# Nanobody variants against a Helicobacter Sua5/YciO/YrdC/YwlC family protein

The target is a Sua5/YciO/YrdC/YwlC family protein from Helicobacter; the sequence used may be only one domain of it. Members of this family are best known for their part in a modification of transfer RNA. The binder is a nanobody. All structures and binding outcomes described here were computed, not measured in a laboratory.

Target sequence: MAFVYLAQSDTTIGLLSKDSEQLNALKKRPKNKSVLIESADFRTLKSLVRAPNAFKNLIRRSAKTTFIYPNLNAVRVIRGRHGDFLKRFKTLYSTSANLTQCTYDKEIASNLADVIVSDERGLFESSSSKIFKLYKNKKVRIR

Starting design: QVQLVESGGGLVQPGRSLRLSCAASGYTLSNQGVAWYRQAPGKQRELVASIRGNGVTNYADSVKGRFTISRDNGKNTVYLQMNSLKPEDTAVYYCNVRPKNYWGQGTQVTVSS

Residues are numbered sequentially along each chain, not by an antibody scheme.

The starting design sat on a patch made of the target's N-terminal strand (Met1, Phe3, Val4), a helix carrying Gln22, Ala25 and Leu26, and the stretch from Ser110 to Ile116. The patch is largely nonpolar, with Asp114 as a negative charge within it. The binder's Arg52 formed a salt bridge with Asp114, hydrogen-bonded to Gln22 and packed against Val4. Its Asn58 bonded to Asp114 and to the backbone of Ala2, while Arg98 reached the backbone of Ala113 and Asp114. Gln32, Gly33 and Gly53 bonded to Asn111, Ser50 bonded to Asp114, and Leu47 lay against Phe3, Asp114 and Val115.

## N58F/P99T

This variant replaced Asn58 in CDR2 and Pro99 in CDR3. Its predicted binding was far weaker than the parent's, so the starting design remained the parent. Asn58 had touched Met1, Phe3 and Asp114 and hydrogen-bonded to Asp114 and the backbone of Ala2; Pro99 had rested on Glu107. The model found no reliable placement for the variant. A likely cost was the loss of Asn58's hydrogen bonds, which a phenylalanine side chain cannot make.

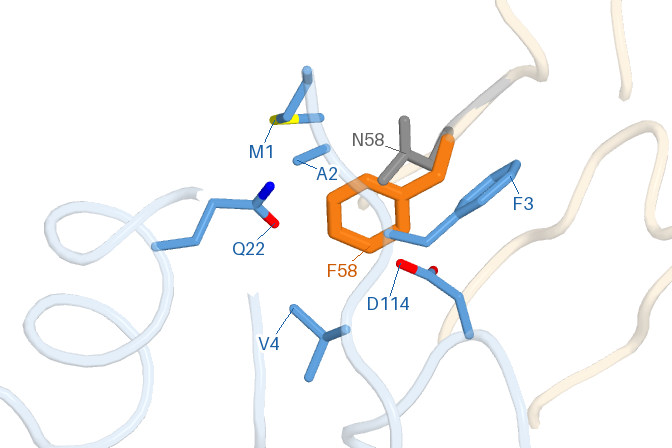
Close-up of N58F laid onto the earlier design's pose, with the old side chain in gray, the new one in orange and the target's Met1, Ala2, Phe3, Val4, Gln22 and Asp114 in blue. In every panel, a dashed line is a polar contact in that particular model; a bond that most other predictions lack is treated as absent in the text.

## R52N/P99Q

Here Arg52 in CDR2 became asparagine and Pro99 became glutamine. The variant came out far behind in the prediction, and the parent was kept. Arg52 had held the salt bridge to Asp114, the bond to Gln22 and the contact with Val4. No dependable binding pose emerged. Asparagine is shorter and uncharged, so it could not have replaced that salt bridge, which may account for part of the drop.

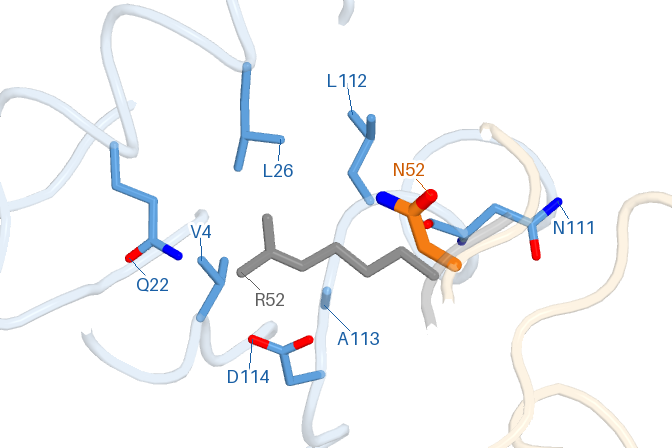
Close-up of R52N, with the target's Val4, Gln22, Leu26, Asn111, Leu112, Ala113 and Asp114 drawn.

## R52N/V56T

The same Arg52 change was paired with V56T, also in CDR2. Predicted binding was again far weaker, and the parent stayed in place. Val56 had made only slight contact with Met1, so it had little to lose, whereas Arg52 had its full set of contacts. The pose was once more unreliable. The missing positive charge opposite Asp114 remains a plausible reason, though the pairing does not isolate it.

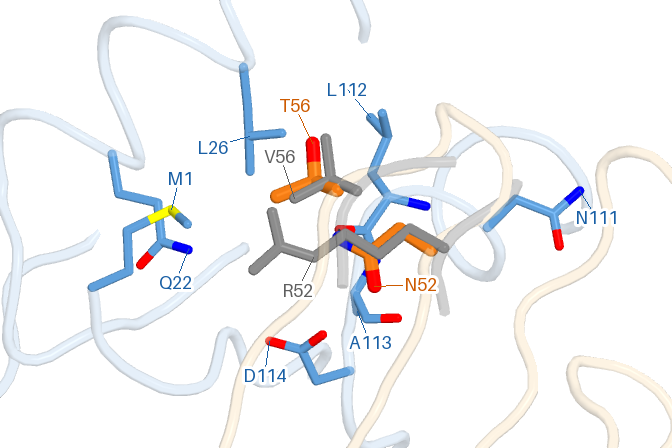
Close-up of R52N/V56T, with the target's Met1, Gln22, Leu26, Asn111, Leu112, Ala113 and Asp114 drawn.

## R52Y/R98K

Two arginines changed together, Arg52 to tyrosine and Arg98 in CDR3 to lysine. Predicted binding was stronger, and this variant became the new parent. The binder shifted on the target. Tyr52 now packed on Leu26, Leu112, Ala113 and Asp114 and hydrogen-bonded to Asp114. Arg98 had touched Ser110 and Ile116 and bonded to the backbone of Ala113 and Asp114; Lys98 instead formed a salt bridge with Asp114.

In the new pose Asn54 bonded to the backbone of Leu26 and packed on Leu112, while Gln32 lost its bond to Asn111. The gain may reflect a division of labor, with an aromatic ring on the nonpolar surface and lysine supplying the charge, but the two changes were not separated.

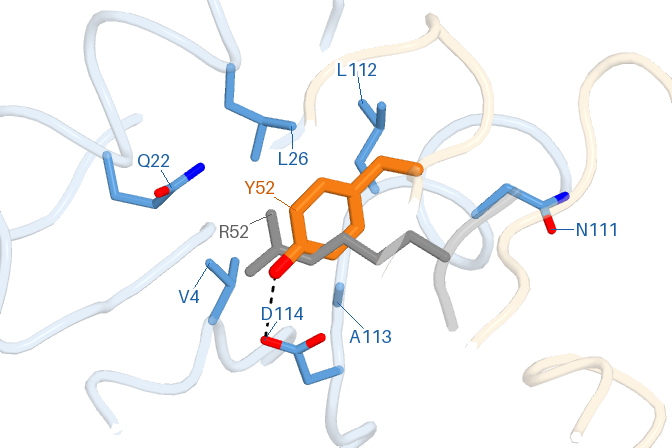
Close-up of R52Y, with the target's Val4, Gln22, Leu26, Asn111, Leu112, Ala113 and Asp114 drawn.

## N31K/Y52S/Y59D

This variant changed Asn31 in CDR1 along with Tyr52 and Tyr59 in CDR2. It fell far behind the parent in the prediction and was not carried forward. Asn31 and Tyr59 had each made only light contact, with Asn111 and Met1 respectively, while Tyr52 covered four target residues. The variant had no trustworthy pose. Serine is much smaller than tyrosine and could not cover the same surface, a probable contributor.

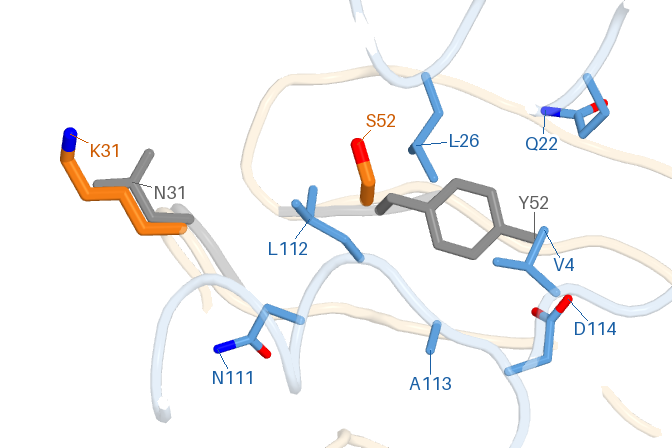
Close-up of N31K/Y52S laid onto the earlier design's pose, with the target's Val4, Gln22, Leu26, Asn111, Leu112, Ala113 and Asp114 drawn.

## Q32A/N58F/P99T

Gln32 in CDR1 became alanine, alongside N58F and P99T. The variant was predicted to bind more strongly than the parent and took its place. In the shifted pose Asn58 no longer bonded to Asp114; it touched Met1 and Gln22 and bonded to the backbone of Ala2. Phe58 gave up that last bond but packed on Met1, Gln22 and Ala25.

Pro99 had lain against Ser110 and Asn111, and Thr99 reached Ala113, Asp114, Val115 and Ile116. Position 32 made only marginal contact before and after. Ser50 lost its bond to Asp114, and a backbone bond to Asn111 passed from Gly33 to Asn31. The broader contacts at 58 and 99 may explain the gain, with no way to apportion it.

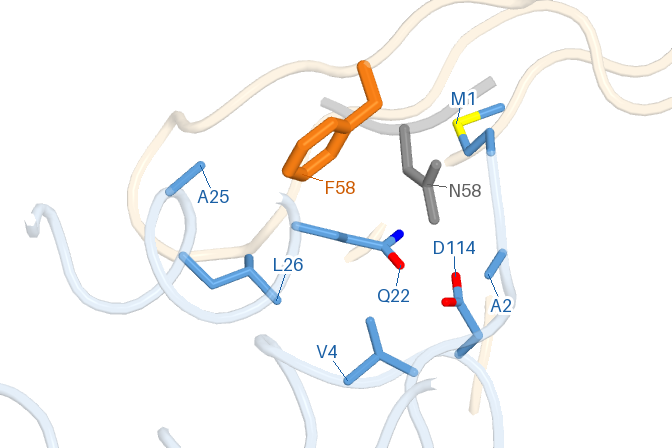
Close-up of N58F, with the target's Met1, Ala2, Val4, Gln22, Ala25, Leu26 and Asp114 drawn.

## Y52N/V56L/T99N

Tyr52 and Val56 in CDR2 and Thr99 in CDR3 all changed. Predicted binding dropped sharply, and the parent was retained. Tyr52 had its four packing partners and the bond to Asp114, Val56 now rested on Ala25, Leu26 and Lys28, and Thr99 lay along Ala113 to Ile116. None of the new contacts could be read with confidence. Asparagine lacks tyrosine's ring, so poorer cover at position 52 is one likely factor.

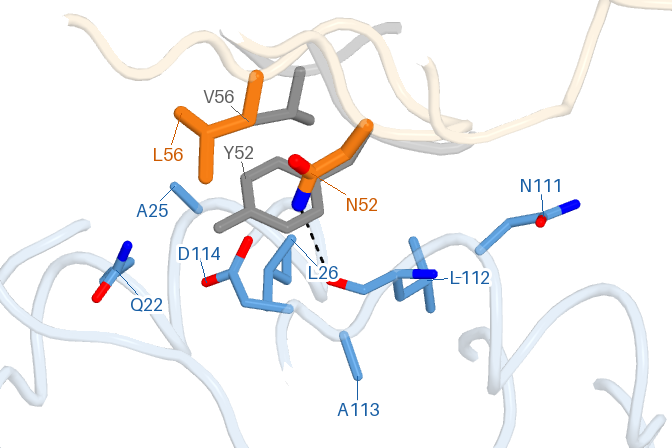
Close-up of Y52N/V56L, with the target's Gln22, Ala25, Leu26, Asn111, Leu112, Ala113 and Asp114 drawn.

## Y52Q/T99I

This variant put glutamine at position 52 and isoleucine at 99. It came out far behind the parent in the prediction and was dropped. This time the pose was readable. Gln52 packed only on Leu26 and bonded to the backbone of Leu112, losing Tyr52's contacts with Ala113 and Asp114. Ile99 kept Asp114, Val115 and Ile116 and exchanged Ala113 for Ser110. The reduced packing of a polar, non-aromatic side chain at 52 seems the clearer loss.

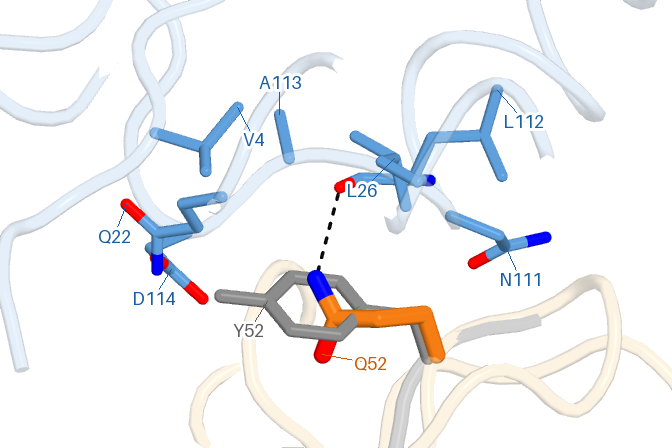
Close-up of Y52Q, with the target's Val4, Gln22, Leu26, Asn111, Leu112, Ala113 and Asp114 drawn.

## Y52F/G55D

Tyr52 became phenylalanine and Gly55, also in CDR2, became aspartate. The variant came out ahead in the prediction and was carried forward as the new parent. Phe52 lost the hydrogen bond to Asp114 but kept all four packing partners and added Val4. Position 55 had no steady target contact before or after. Elsewhere, Thr99 gained a bond to the backbone of Ser110 and Leu47 regained Phe3. The result suggests that nonpolar packing at 52 can outweigh the lost bond, although G55D's share is unknown.

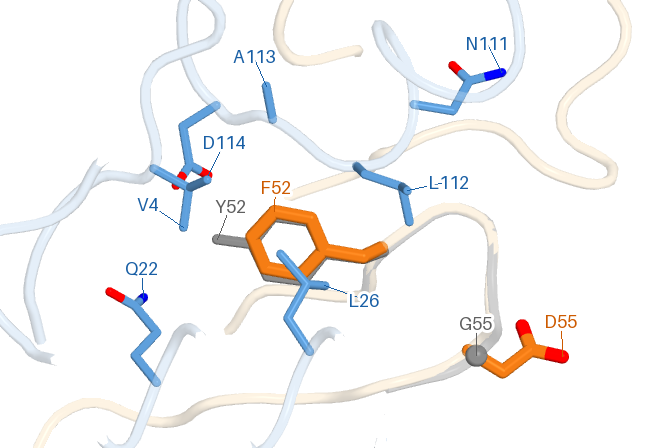
Close-up of Y52F/G55D, with the target's Val4, Gln22, Leu26, Asn111, Leu112, Ala113 and Asp114 drawn.

## G33Y/S50A

Gly33 in CDR1 became tyrosine and Ser50 in CDR2 became alanine. Predicted binding was far weaker, so the parent did not change. Gly33 had sat lightly against Asn111, and Ser50 against Met1 and Asp114. The model could not settle on a pose. A large side chain where glycine has none may have crowded the interface.

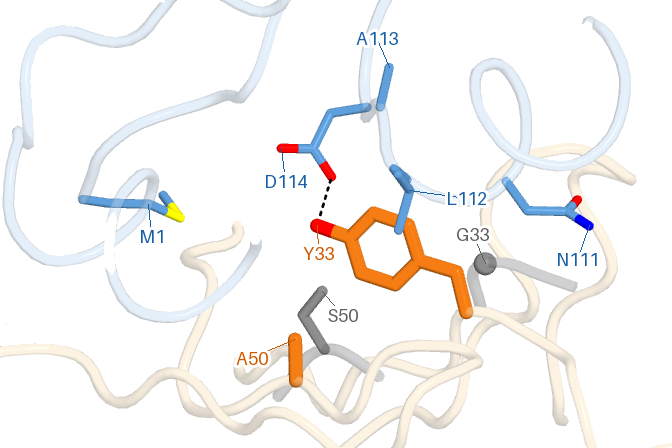
Close-up of G33Y/S50A, with the target's Met1, Asn111, Leu112, Ala113 and Asp114 drawn.

## F58Y/Y59L/T99L

Three positions changed, two in CDR2 and one in CDR3. The variant trailed the parent by a wide margin in the prediction and was set aside. Phe58 had packed on Met1, Gln22 and Ala25, and Tyr59 had grazed Met1. Thr99 had bonded to the backbone of Ser110 and touched Ala113, Val115 and Ile116. The new placement was too uncertain to interpret. Leucine cannot make threonine's side-chain hydrogen bond, one possible cause among the three changes.

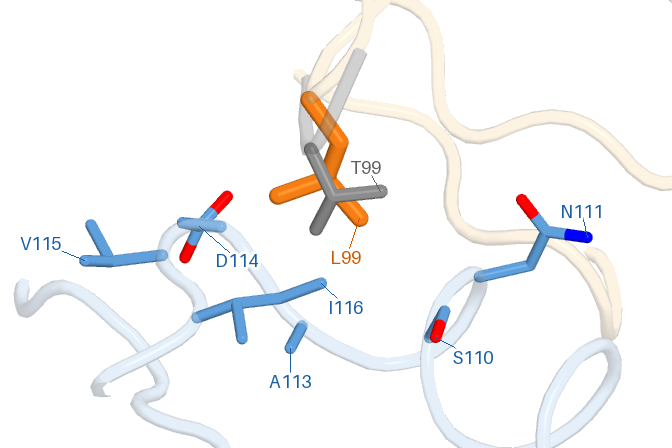
Close-up of T99L, with the target's Ser110, Asn111, Ala113, Asp114, Val115 and Ile116 drawn.

## G33Y/S50L

Tyrosine at 33 was tried again, now with leucine at 50. The outcome was a much weaker predicted binder, and the parent remained. Both original residues had made only light contact, with Asn111 on one side and Met1 and Asp114 on the other. No convincing pose was found. Added bulk is again the simplest explanation, but either position could be responsible.

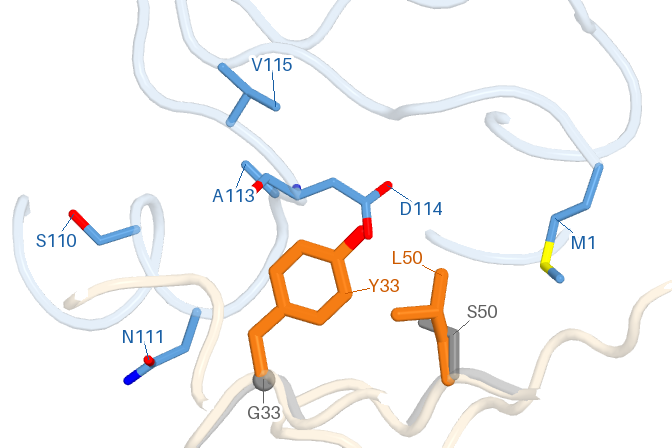
Close-up of G33Y/S50L laid onto the earlier design's pose, with the target's Met1, Ser110, Asn111, Ala113, Asp114 and Val115 drawn.

## G33T/K98Y

Gly33 became threonine and Lys98 became tyrosine. In the prediction this variant landed far behind the parent, which was kept. Lys98 had packed on Asp114 and held a salt bridge with it, while Gly33 had only brushed Asn111. The variant's pose was not reliable. Tyrosine carries no positive charge to pair with Asp114, so losing the salt bridge probably hurt.

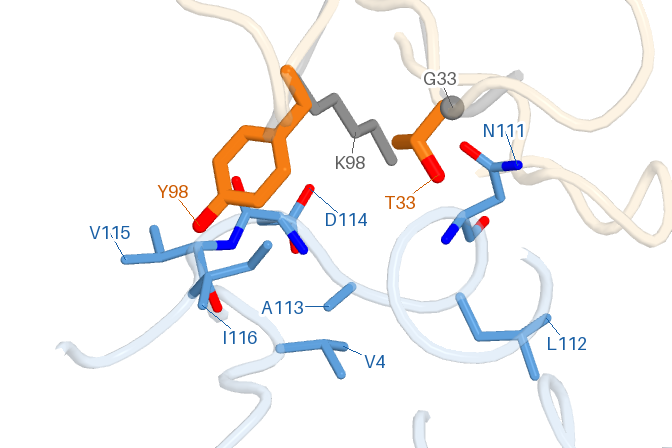
Close-up of G33T/K98Y laid onto the earlier design's pose, with the target's Val4, Asn111, Leu112, Ala113, Asp114, Val115 and Ile116 drawn.

## F52L/G53Y

Neighboring CDR2 residues changed, Phe52 to leucine and Gly53 to tyrosine. Predicted binding was far weaker, and the variant was not adopted. Phe52 had spanned Val4, Leu26, Leu112, Ala113 and Asp114, and Gly53 had paired backbone to backbone with Asn111. Neither contact could be confirmed in the variant. Bulk introduced at Gly53 may have disturbed that pairing, though F52L was changed as well.

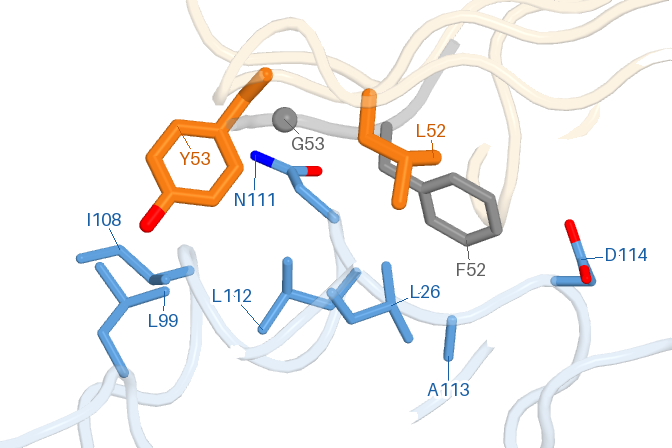
Close-up of F52L/G53Y, with the target's Leu26, Leu99, Ile108, Asn111, Leu112, Ala113 and Asp114 drawn.

## F52L/F58H

Both CDR2 phenylalanines were replaced, by leucine at 52 and histidine at 58. The variant fell far behind in the prediction, leaving the parent unchanged. The binder shifted, and Leu52 touched only Leu112. His58 packed on Met1, Phe3 and Asp114 and bonded to Gln22 and Asp114, and Ser50 bonded to Asp114. Yet the backbone bonds from Asn31 and Gly53 to Asn111 disappeared. The new polar contacts apparently did not make up for the packing lost at 52.

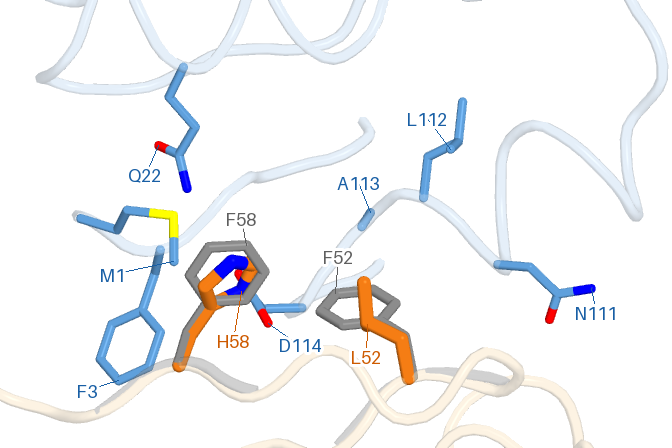
Close-up of F52L/F58H with the old binder laid onto the new pose, showing the target's Met1, Phe3, Gln22, Asn111, Leu112, Ala113 and Asp114.

## F52R/T99P

Arginine returned to position 52, and proline to 99. The variant was predicted to bind far more weakly than the parent, which held its place. Phe52's five packing partners and Thr99's bond to the backbone of Ser110 were at stake, and no confident arrangement replaced them. Proline has no side-chain group for that bond, and its loss is one plausible reason.

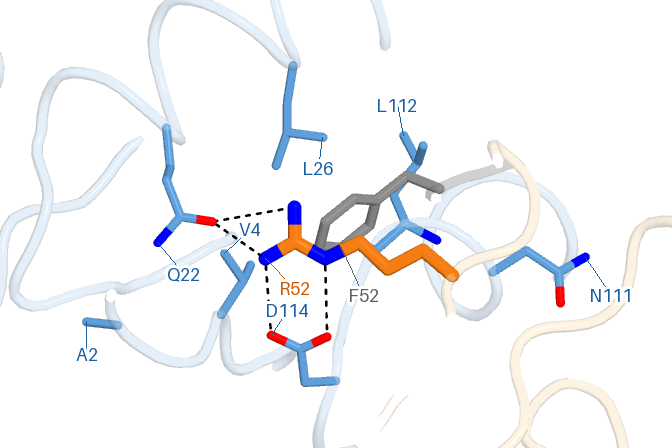
Close-up of F52R, with the target's Ala2, Val4, Gln22, Leu26, Asn111, Leu112 and Asp114 drawn.

## F52W/Y59F

Phe52 became tryptophan and Tyr59 became phenylalanine. Despite the modest chemistry, the variant came out far behind in the prediction and was not kept. Trp52 packed on the same five residues as Phe52, and Phe59 still only grazed Met1. Val56 gained Ala25, while Thr99 lost Val115. These small differences do not explain so large a drop.

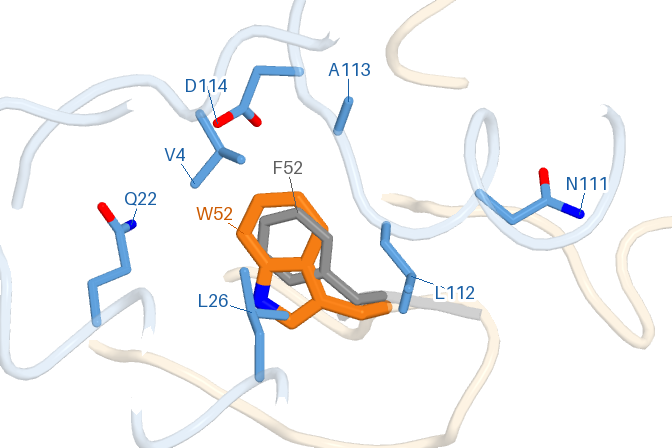
Close-up of F52W, with the target's Val4, Gln22, Leu26, Asn111, Leu112, Ala113 and Asp114 drawn.

## F52L/T99L

Leucine was placed at both 52 and 99. Predicted binding was far weaker, and the parent stood. Phe52 had its broad nonpolar contact, and Thr99 had its bond to Ser110's backbone plus Ala113, Val115 and Ile116. The model gave no firm pose. Leucine lacks both the aromatic ring of Phe52 and the hydroxyl of Thr99, so either loss could have contributed.

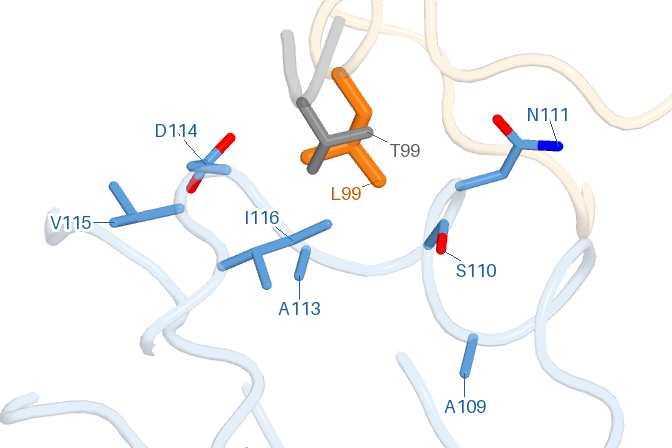
Close-up of T99L, with the target's Ala109, Ser110, Asn111, Ala113, Asp114, Val115 and Ile116 drawn.

## The best design

The best design was the Y52F/G55D variant. Relative to the start it carries Q32A/R52F/G55D/N58F/R98K/P99T, and its predicted binding is far stronger.

Final design: QVQLVESGGGLVQPGRSLRLSCAASGYTLSNAGVAWYRQAPGKQRELVASIFGNDVTFYADSVKGRFTISRDNGKNTVYLQMNSLKPEDTAVYYCNVKTKNYWGQGTQVTVSS

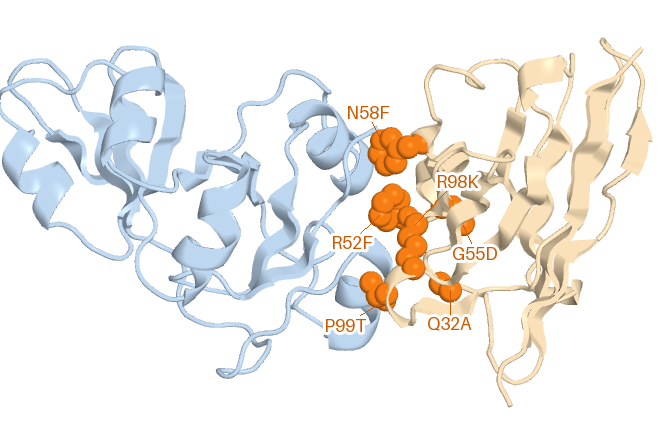
The whole final complex, with the target in pale blue, the binder in pale orange and the side chains that differ from the start as orange spheres.

## What this target wants from a binder

The predictions favor an aromatic side chain at position 52, set against Val4, Leu26, Leu112, Ala113 and Asp114. Tyrosine and then phenylalanine appeared in the improved designs. Asparagine, serine, glutamine, leucine and a return to arginine all appeared in much weaker ones. So did tryptophan, so being aromatic is not enough, and every one of these results involved a second change.

At 58, phenylalanine suits the nonpolar contact with Met1 and Ala25 beside Gln22, but only in the shifted pose; it failed in the original one. Position 98 favors lysine, whose positive charge meets Asp114. At 99, threonine fits best in the final pose, bonding to the backbone of Ser110 while touching Ala113, Val115 and Ile116. Asparagine, isoleucine, leucine and proline there all came with large losses, though never alone.

The supporting contacts deserve protection too: the backbone bonds of Asn31 and Gly53 to Asn111, Asn54's bond to the backbone of Leu26, Leu47 on Met1 and Phe3, and Val56 on Leu26 and Lys28. The predictions advise against adding side chains at Gly33 or Gly53, with the caution that each was tested only in combination. They also favor judging a change in the current pose, since the same residue can do different work once the binder has moved.